# RecX minibinder: what each replacement does at the interface

## Target and site

The target is the regulatory protein RecX from Bacteroidota, possibly one domain of it. RecX proteins are best known as regulators of the recombinase RecA.

Target sequence: MKTERAYSIEEAKRKLEGYCAYQDRCHKEVVAKLREMRMIPEAIDQIVVHLIQENFLNEERFAQSFARGKFSIKKWGRNRIVSELKQRNISKYNIATALKEIDPEDYLKTLDALAEKRLAQITERNPQKRKKKLADYLLYRGWESHLVYEKLKELVP

The binder is a 68-residue minibinder, and the first incumbent is this design.

Starting binder sequence: RRRNYDQIMEYYRERLEELIEDGAFPYLTPRQRALYRNLPRRRFRSAEEARRYVRMFREMIRRLRRHR

Predicted structure:
Amino acid sequence: MKTERAYSIEEAKRKLEGYCAYQDRCHKEVVAKLREMRMIPEAIDQIVVHLIQENFLNEERFAQSFARGKFSIKKWGRNRIVSELKQRNISKYNIATALKEIDPEDYLKTLDALAEKRLAQITERNPQKRKKKLADYLLYRGWESHLVYEKLKELVP
Amino acid sequence: RRRNYDQIMEYYRERLEELIEDGAFPYLTPRQRALYRNLPRRRFRSAEEARRYVRMFREMIRRLRRHR
């Protein structure tokens, strides 16, 4: 059978408690999950408020975890982290708090290491084309243009 | 540390914004439209202030959800 049953509000609460306990979630994710479960808007409101009140759902905590993970694992620069958090409707205040999870010295060291590694992989011999390939790679990952172009001057004569 | 009232207020703001993005803004009363246009851009200072905005947003949402 395609779709057989609706969730009661209490069943949905328990299910979403587990969903949030598994990993930190944002409001957008939780609302989308509840819509997938075919909950009506008023029930969604009740369940989300419950999750916030019981600390299963906390967007500040989500934003901090997101920034730490994307920087440390994916080596994203701040611009991409900010863009992805904005897409998830994270407030500017929570975004600012999340960016503080990234140590400024570690940030620059990571850019240095990432740029050097990528440059060693670029086989293009023309200096201007090498600069463009390195710049495009770093900018796409969200590193700030002033940092990227300063690094290019250092690494590609 | 942010209090839970900020998060509940932001949740309802998001619900209201979604309805407005779907074209519902004209179905607010003139007073509600004025209140929406003049929402402060600053962080709220207290639980009492956040509760006032939660009530205001919920009233707007209730009206918009009943409108056709």
């Amino acid at each position: 059978m395609k779709t057989e049953r609706a969730y009661s509000i209490e069943e949905a609460k328990r299910k979403l408690e587990g969903y949030c306990a598994y990993q930190d979630r944002c409001h957008k994710e939780v609302v989308a999950k509840l819509r997938e479960m075919r909950m009506i808007p008023e029930a969604i409101d009740q369940i989300v408020v419950h999750l916030i009140q019981e600390n299963f759902l906390n967007e500040e905590r989500f934003a901090q975890s997101f920034a730490r993970g994307k920087f440390s694992i994916k080596k994203w620069g701040r611009n991409r982290i900010v863009s992805e958090l904005k897409q998830r409707n994270i407030s500017k205040y929570n975004i600012a708090t999340a960016l503080k999870e990234i140590d400024p010295e570690d940030y620059l060291k990571t850019l240095d290491a990432l740029a050097e590694k990528r440059l060693a992989q670029i086989t293009e011999r023309n200096p201007q084309k090498r600069k463009k390939k390195l710049a495009d790679y770093l900018l796409y990952r969200g590193w700030e243009s002033h940092l990227v172009y300063e690094k290019l001057k250092e690494l590609v004569p | 540390r942010r209090r839970n009232y900020d998060q509940i207020m932001e949740y309802y703001r998001e619900r209201l914004e979604e309805l407005i993005e779907d074209g519902a803004f004209p179905y607010l009363t003139p007073r509600q439209r004025a209140l929406y246009r003049n929402l402060p851009r600053r962080r709220f200072r207290s639980a009492e202030e956040a509760r006032r905005y939660v009530r205001m947003f919920r009233e707007m949402i209730r009206r918009l959800r009943r409108h056709r």

Nobody has measured binding here: both the structures and the effects described below are computed by a structure prediction model.

The site on the target is mostly helical. Its greasy center is Val48, Val49 and Ile52, with Val31 and Ile44 nearby. Charged and polar residues surround it: His27, Arg35, Asp45, Glu59 and Glu60. A further patch holds Asn89, Ser91, Lys92 and Tyr93.

In the starting model, the binder's helix 1 does most of the work. Its Asn4, Gln7, Ile8, Tyr11 and Tyr12 cover the greasy center and Asp45, while Glu14, Arg15 and Glu18 lie toward His27 and Arg35. The loop at Arg41 to Arg43 meets Tyr93, and Arg65 on helix 3 reaches Pro41 and Asp45.

Each variant below is built on the incumbent, the best design so far, and compared with it.

## 1. I8Q + R41N

For the I8Q + R41N variant, predicted affinity for the target relative to the incumbent falls. The incumbent stays.

Binder Ile8, on helix 1, rests against target Val49 and Ile52. Gln8 keeps only the Ile52 contact. In the loop, Arg41 gives a backbone hydrogen bond to target Tyr93; Asn41 merely grazes Lys92 and Tyr93. A polar glutamine probably suits the greasy pocket less well than isoleucine, but this pair alone cannot divide the blame.

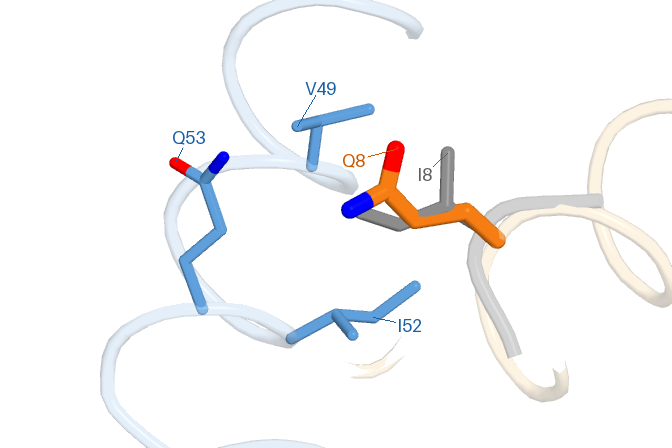
Close-up of I8Q near target Val49, Ile52 and Gln53, with the old side chain in gray, the new one in orange and the target's residues in blue. The close-ups each come from a single predicted structure, whose polar contacts are dashed; some don't hold up in repeat predictions, and the text doesn't count them.

## 2. I8Q

Under I8Q alone, binding to the target is predicted to be far worse. The incumbent stays.

Ile8 again starts out against target Val49 and Ile52, but here the model cannot place Gln8 at the site with any confidence. With nothing else changed, the loss belongs to this replacement, and the likely reason is the same: a polar group where the target offers a greasy surface. The drop is larger than when R41N came along, which hints that R41N may offset part of the damage.

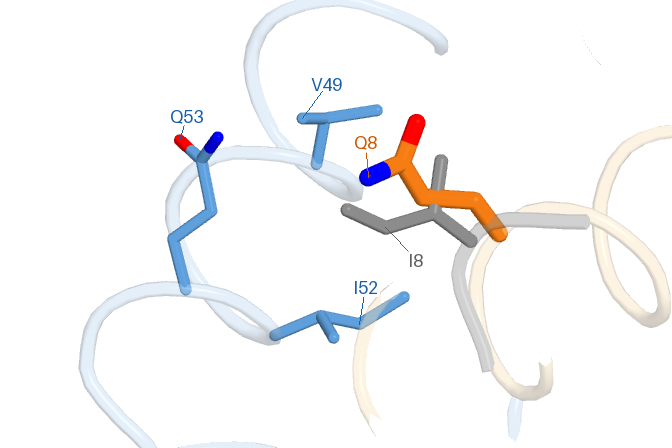
Close-up of I8Q, laid onto the earlier design's pose, near target Val49, Ile52 and Gln53.

## 3. R1M + R41N + I61V

Should the binder carry R1M + R41N + I61V, its affinity for the target is predicted to rise. All three replacements are carried forward into the new incumbent.

Position 1, in the loop before helix 1, and position 61, on helix 3, have no steady target contact before or after. The visible change is at position 41, where the backbone hydrogen bond from Arg41 to target Tyr93 gives way to a hydrogen bond between Asn41 and target Lys92. Asparagine plausibly suits this spot because it is neutral, whereas arginine shares lysine's positive charge. The other two replacements could still contribute.

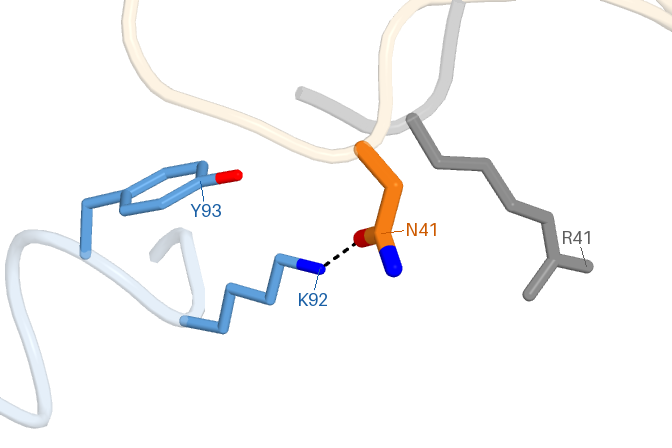
Close-up of R41N near target Lys92 and Tyr93.

## 4. R2Y

After R2Y, the binder likely binds much more loosely, according to the model. The incumbent stays.

Arg2 sits in the loop before helix 1 and only just reaches target Gln53. Tyr2 has no steady contact, and nearby Asn4 loses its hold on target Ile52. That second loss may matter more than the first, but the contacts do not really explain so large a drop.

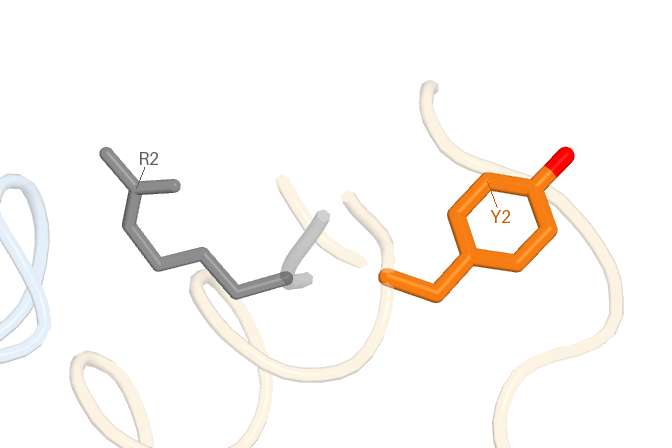
Close-up of R2Y, with the old binder laid onto the new pose and no target residue close enough to be drawn.

## 5. E10M + E18K

In our computational screen, E10M + E18K is predicted to weaken binding. The incumbent stays.

Both positions are on helix 1. Glu10 makes only light contact with target Asn89 and Ser91, and Met10 keeps just a trace of it at Ser91. Glu18 forms a salt bridge with target Arg35, which Lys18 loses. Lysine and arginine are both positive, so the reversed charge probably hurts, though the share due to E10M is unknown.

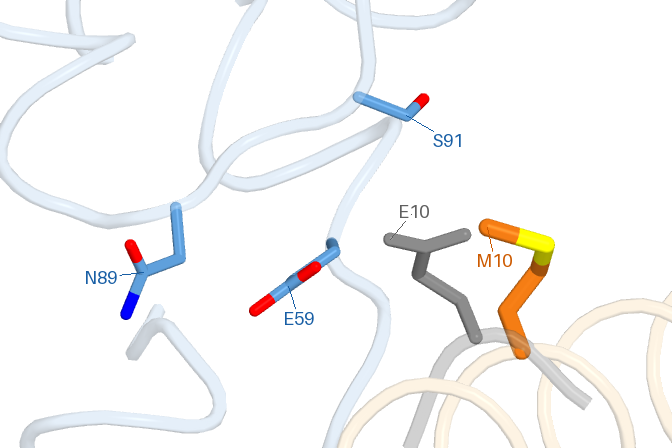
Close-up of E10M near target Glu59, Asn89 and Ser91.

## 6. Y11L + E14H + E18Q

For the Y11L + E14H + E18Q variant, predicted affinity for the target relative to the incumbent falls sharply. The incumbent stays.

All three replacements line the same helix. Tyr11 hydrogen-bonds to target Asp45 and also covers Val48; Leu11 keeps only Val48. Glu14 hydrogen-bonds to target His27, while His14 leans on Asn89 instead. Gln18 only grazes Arg35, where Glu18 made a salt bridge. Arg15 gains a salt bridge with Asp45, evidently too little to compensate. The likeliest common thread is the loss of polar and charged partners, but the three effects cannot be separated.

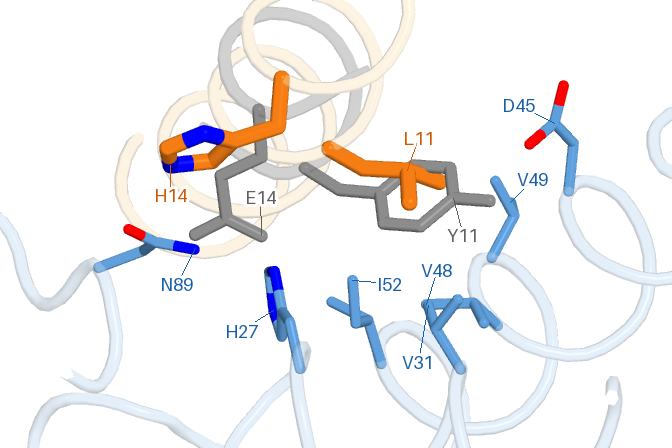
Close-up of Y11L and E14H near target His27, Val31, Asp45, Val48, Val49, Ile52 and Asn89.

## 7. E14M

Under E14M, binding to the target is predicted to be far worse. The incumbent stays.

Glu14 hydrogen-bonds to target His27 and touches it, while its negative charge sits uncomfortably near target Glu59. Met14 removes that repulsion and reaches both His27 and Asn89, but it cannot hydrogen-bond as glutamate does. Arg43 also loses its contact with target Tyr93, and a new salt bridge from Arg15 to Asp45 does not rescue the variant. The inference is that this polar corner needs a polar side chain, not just a neutral one.

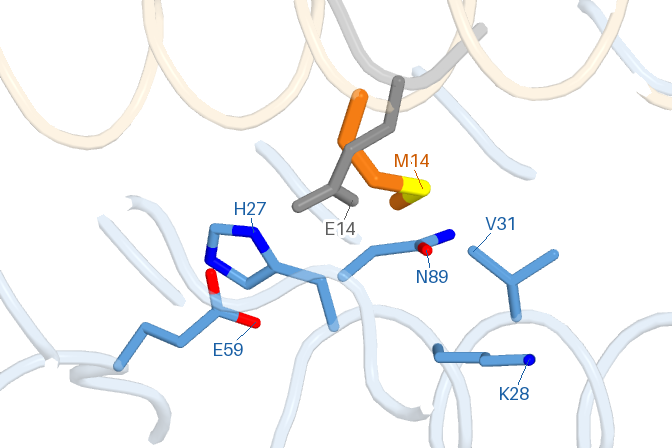
Close-up of E14M near target His27, Lys28, Val31, Glu59 and Asn89.

## 8. Y11R

Should the binder carry Y11R, its affinity for the target is predicted to fall steeply. The incumbent stays.

Tyr11 combines a hydrogen bond to target Asp45 with contact against Asp45 and Val48. Arg11 has a charge opposite to that of Asp45, yet the model finds no trustworthy placement for it. Charge attraction alone probably cannot replace an aromatic ring beside the greasy center.

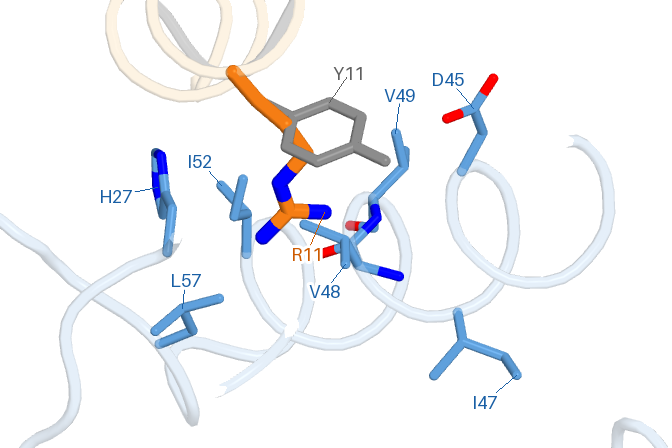
Close-up of Y11R, laid onto the earlier design's pose, near target His27, Asp45, Ile47, Val48, Val49, Ile52 and Leu57.

## 9. E14Q

After E14Q, the binder likely binds tighter, by the model's estimate. The replacement is carried forward into the new incumbent.

Glu14 had one hydrogen bond, to target His27, and a like charge near Glu59. Gln14 keeps the His27 bond and contact, adds a hydrogen bond to Glu59, and hydrogen-bonds to the backbone of Asn89. Elsewhere, Asn41 regains the backbone hydrogen bond to Tyr93, although Glu10 now lies near Glu59. Glutamine probably works because it is neutral yet still polar, the combination methionine lacked.

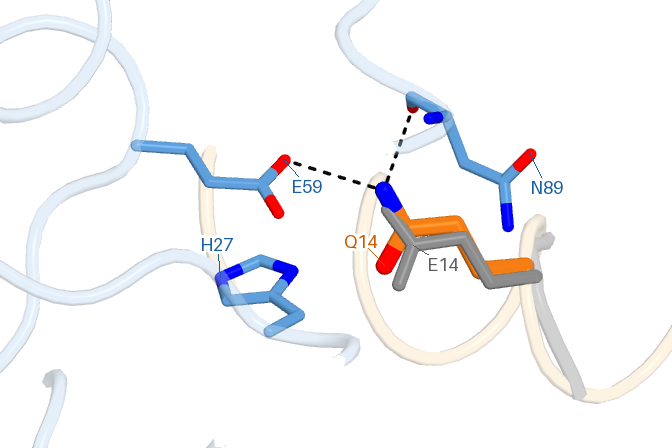
Close-up of E14Q near target His27, Glu59 and Asn89.

## 10. E10D + R68Q

In our computational screen, E10D + R68Q is predicted to weaken binding. The incumbent stays.

Glu10 has its negative charge near target Glu59; the shorter Asp10 has no steady contact. Position 68, at the end of the chain, touches nothing before or after. The larger changes are elsewhere: Asn41 loses its hydrogen bonds to Lys92 and Tyr93, and Arg42 loses its backbone bond to Tyr93. Tyr11 gains contact with His27, and Arg58 gains contact with Pro41 and a salt bridge with Asp45. The loosened loop may account for the loss, but neither replacement can be singled out.

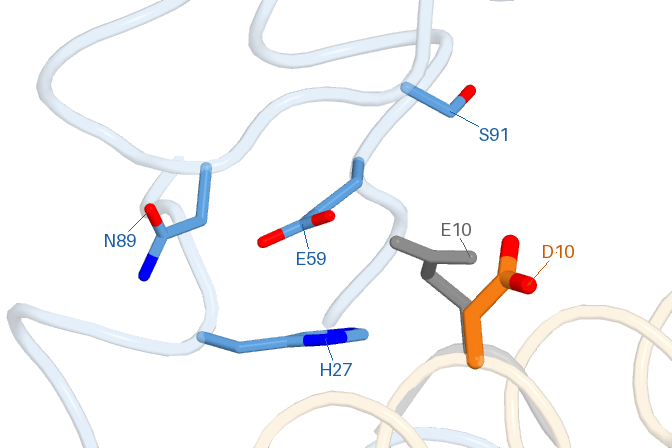
Close-up of E10D near target His27, Glu59, Asn89 and Ser91.

## 11. N4A

For the N4A variant, predicted affinity for the target relative to the incumbent falls by a wide margin. The incumbent stays.

Asn4, near the start of helix 1, hydrogen-bonds through its side chain to the backbone of target Ile52 and also rests against that residue. Ala4 is not confidently placed at all. Alanine's small side chain cannot make the hydrogen bond, which is the probable reason.

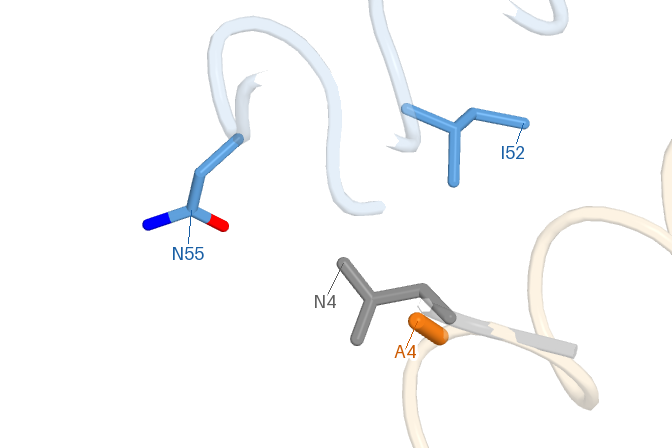
Close-up of N4A, laid onto the earlier design's pose, near target Ile52 and Asn55.

## 12. N4A + R43P + R63L

Under N4A + R43P + R63L, binding to the target is predicted to be far worse. The incumbent stays.

Asn4's bond to the backbone of Ile52 is at stake again. In the loop, Arg43 forms a salt bridge with target Glu60 and lies against Tyr93; on helix 3, Arg63 has no steady contact. None of the three new residues is placed with confidence. Since N4A alone gives a similarly large drop, it may suffice here, and R43P and R63L remain unjudged.

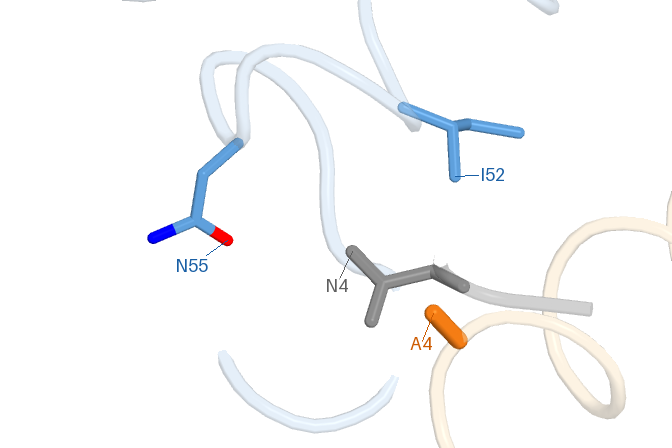
Close-up of N4A, laid onto the earlier design's pose, near target Ile52 and Asn55.

## 13. R43V + R62A

Should the binder carry R43V + R62A, its affinity for the target is predicted to hold about steady. The incumbent stays.

Arg43 gives up its salt bridge with target Glu60, but Val43 still rests against Tyr93. Position 62, on helix 3, has no steady contact either way, and Tyr11 gains contact with His27. Perhaps the retained contact with Tyr93 matters more than the salt bridge, although small effects could be cancelling out.

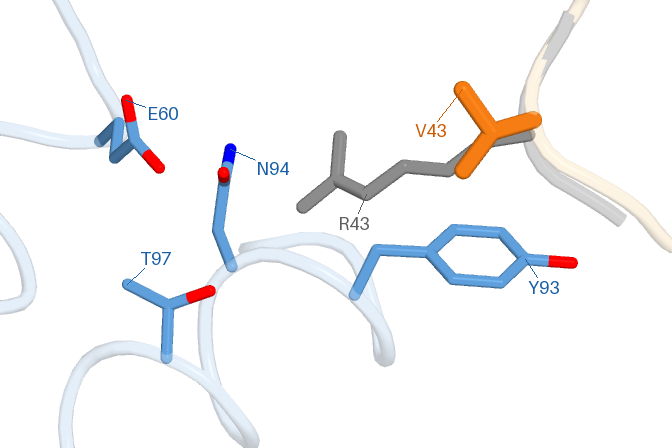
Close-up of R43V near target Glu60, Tyr93, Asn94 and Thr97.

## 14. N4A + D6E

After N4A + D6E, the binder likely binds far more loosely, in the model's view. The incumbent stays.

Asn4 once more loses its place at Ile52, and neither Ala4 nor Glu6 is confidently positioned. Asp6 had no steady target contact to lose, and D6E preserves the negative charge. The missing polar group at position 4 is therefore the likelier cause, as in the N4A variant.

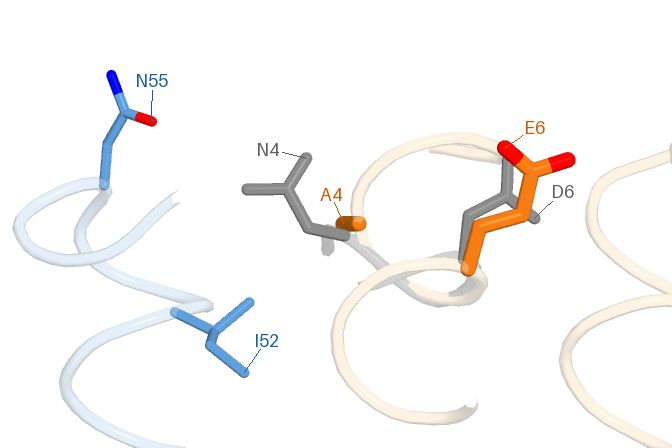
Close-up of N4A in the N4A + D6E variant, laid onto the earlier design's pose, near target Ile52 and Asn55.

## 15. R42I + R65P

In our computational screen, R42I + R65P is predicted to weaken binding severely. The incumbent stays.

Arg42's backbone hydrogen bond to target Tyr93 disappears with Ile42. On helix 3, Arg65 touches Pro41 and forms a salt bridge with Asp45; Pro65 does neither. Arg58 picks up both of those partners, yet Asn41 and Arg43 also let go of Tyr93. Proline tends to disrupt helices, which may be part of the trouble, but the two replacements are not separated.

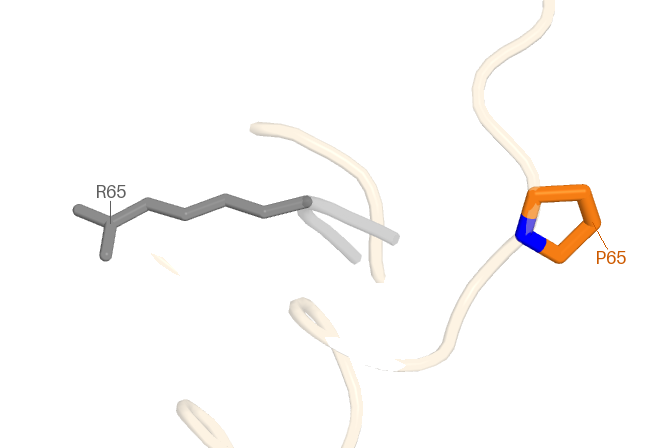
Close-up of R65P, with the old binder laid onto the new pose and no target residue close enough to be drawn.

## 16. E10D + M56L

For the E10D + M56L variant, predicted affinity for the target relative to the incumbent rises. Both replacements are carried forward into the new incumbent.

Asp10 stays near target Glu59 with the same negative charge as Glu10. Position 56, on helix 3, has no steady target contact before or after. Gln14 gains contact with Asn89, a modest addition. The contacts give no clear reason for the gain, and neither replacement can claim it.

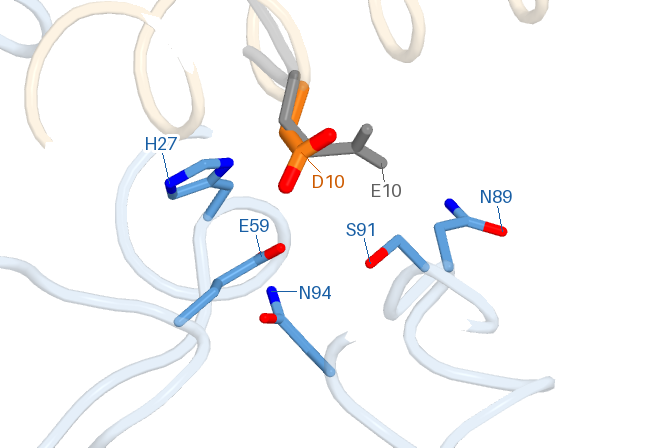
Close-up of E10D near target His27, Glu59, Asn89, Ser91 and Asn94.

## The best design

The last incumbent is the overall best, and it is predicted to bind far better than the starting design. It carries R1M, E10D, E14Q, R41N, M56L and I61V.

Final binder sequence: MRRNYDQIMDYYRQRLEELIEDGAFPYLTPRQRALYRNLPNRRFRSAEEARRYVRLFREMVRRLRRHR

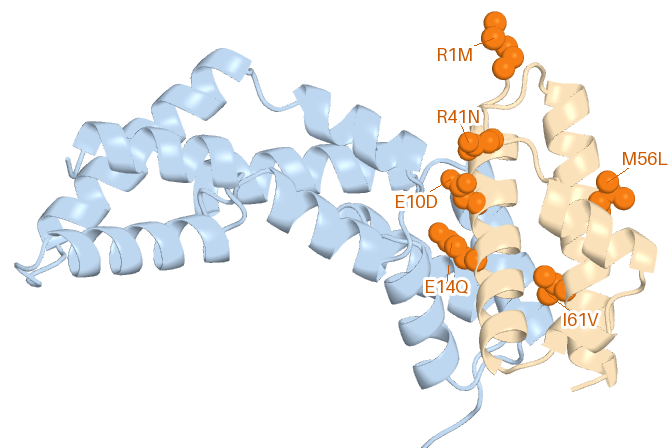
The whole final complex, with the target in pale blue, the binder in pale orange, and side chains that differ from the start as orange spheres.

## What this target wants from a binder

The predictions favor a first helix that matches the target's mix of greasy and polar surface. Position 8 needs a greasy side chain against Val49 and Ile52; glutamine does poorly there both times. Position 11 favors tyrosine, which serves Asp45 and Val48 together. Arginine fails there on its own in the model, while leucine was seen only in company. Position 4 wants asparagine, with its hydrogen bond to the backbone of Ile52, and alanine is best avoided.

Position 14 is the clearest lesson. Beside His27, Glu59 and Asn89, the predictions favor a side chain that is both neutral and polar: glutamine improves on glutamate, while methionine falls well short. At position 18, a negative charge facing Arg35 looks worth keeping, though both replacements there came with others.

In the loop, asparagine at 41 looks favorable near Lys92 and Tyr93, with some doubt because it never appeared alone. Position 43 seems to tolerate valine, which still touches Tyr93. On helix 3, keeping Arg65 for Pro41 and Asp45 is prudent, and proline there is a risk.

Some questions stay open. Aspartate at 10 appears in one weaker and one stronger variant, so its own effect is unclear. Gln7 and Tyr12 touch the target throughout the story's start and end, but were never replaced. Finally, R2Y is a reminder that a residue with little contact of its own can still matter to the prediction.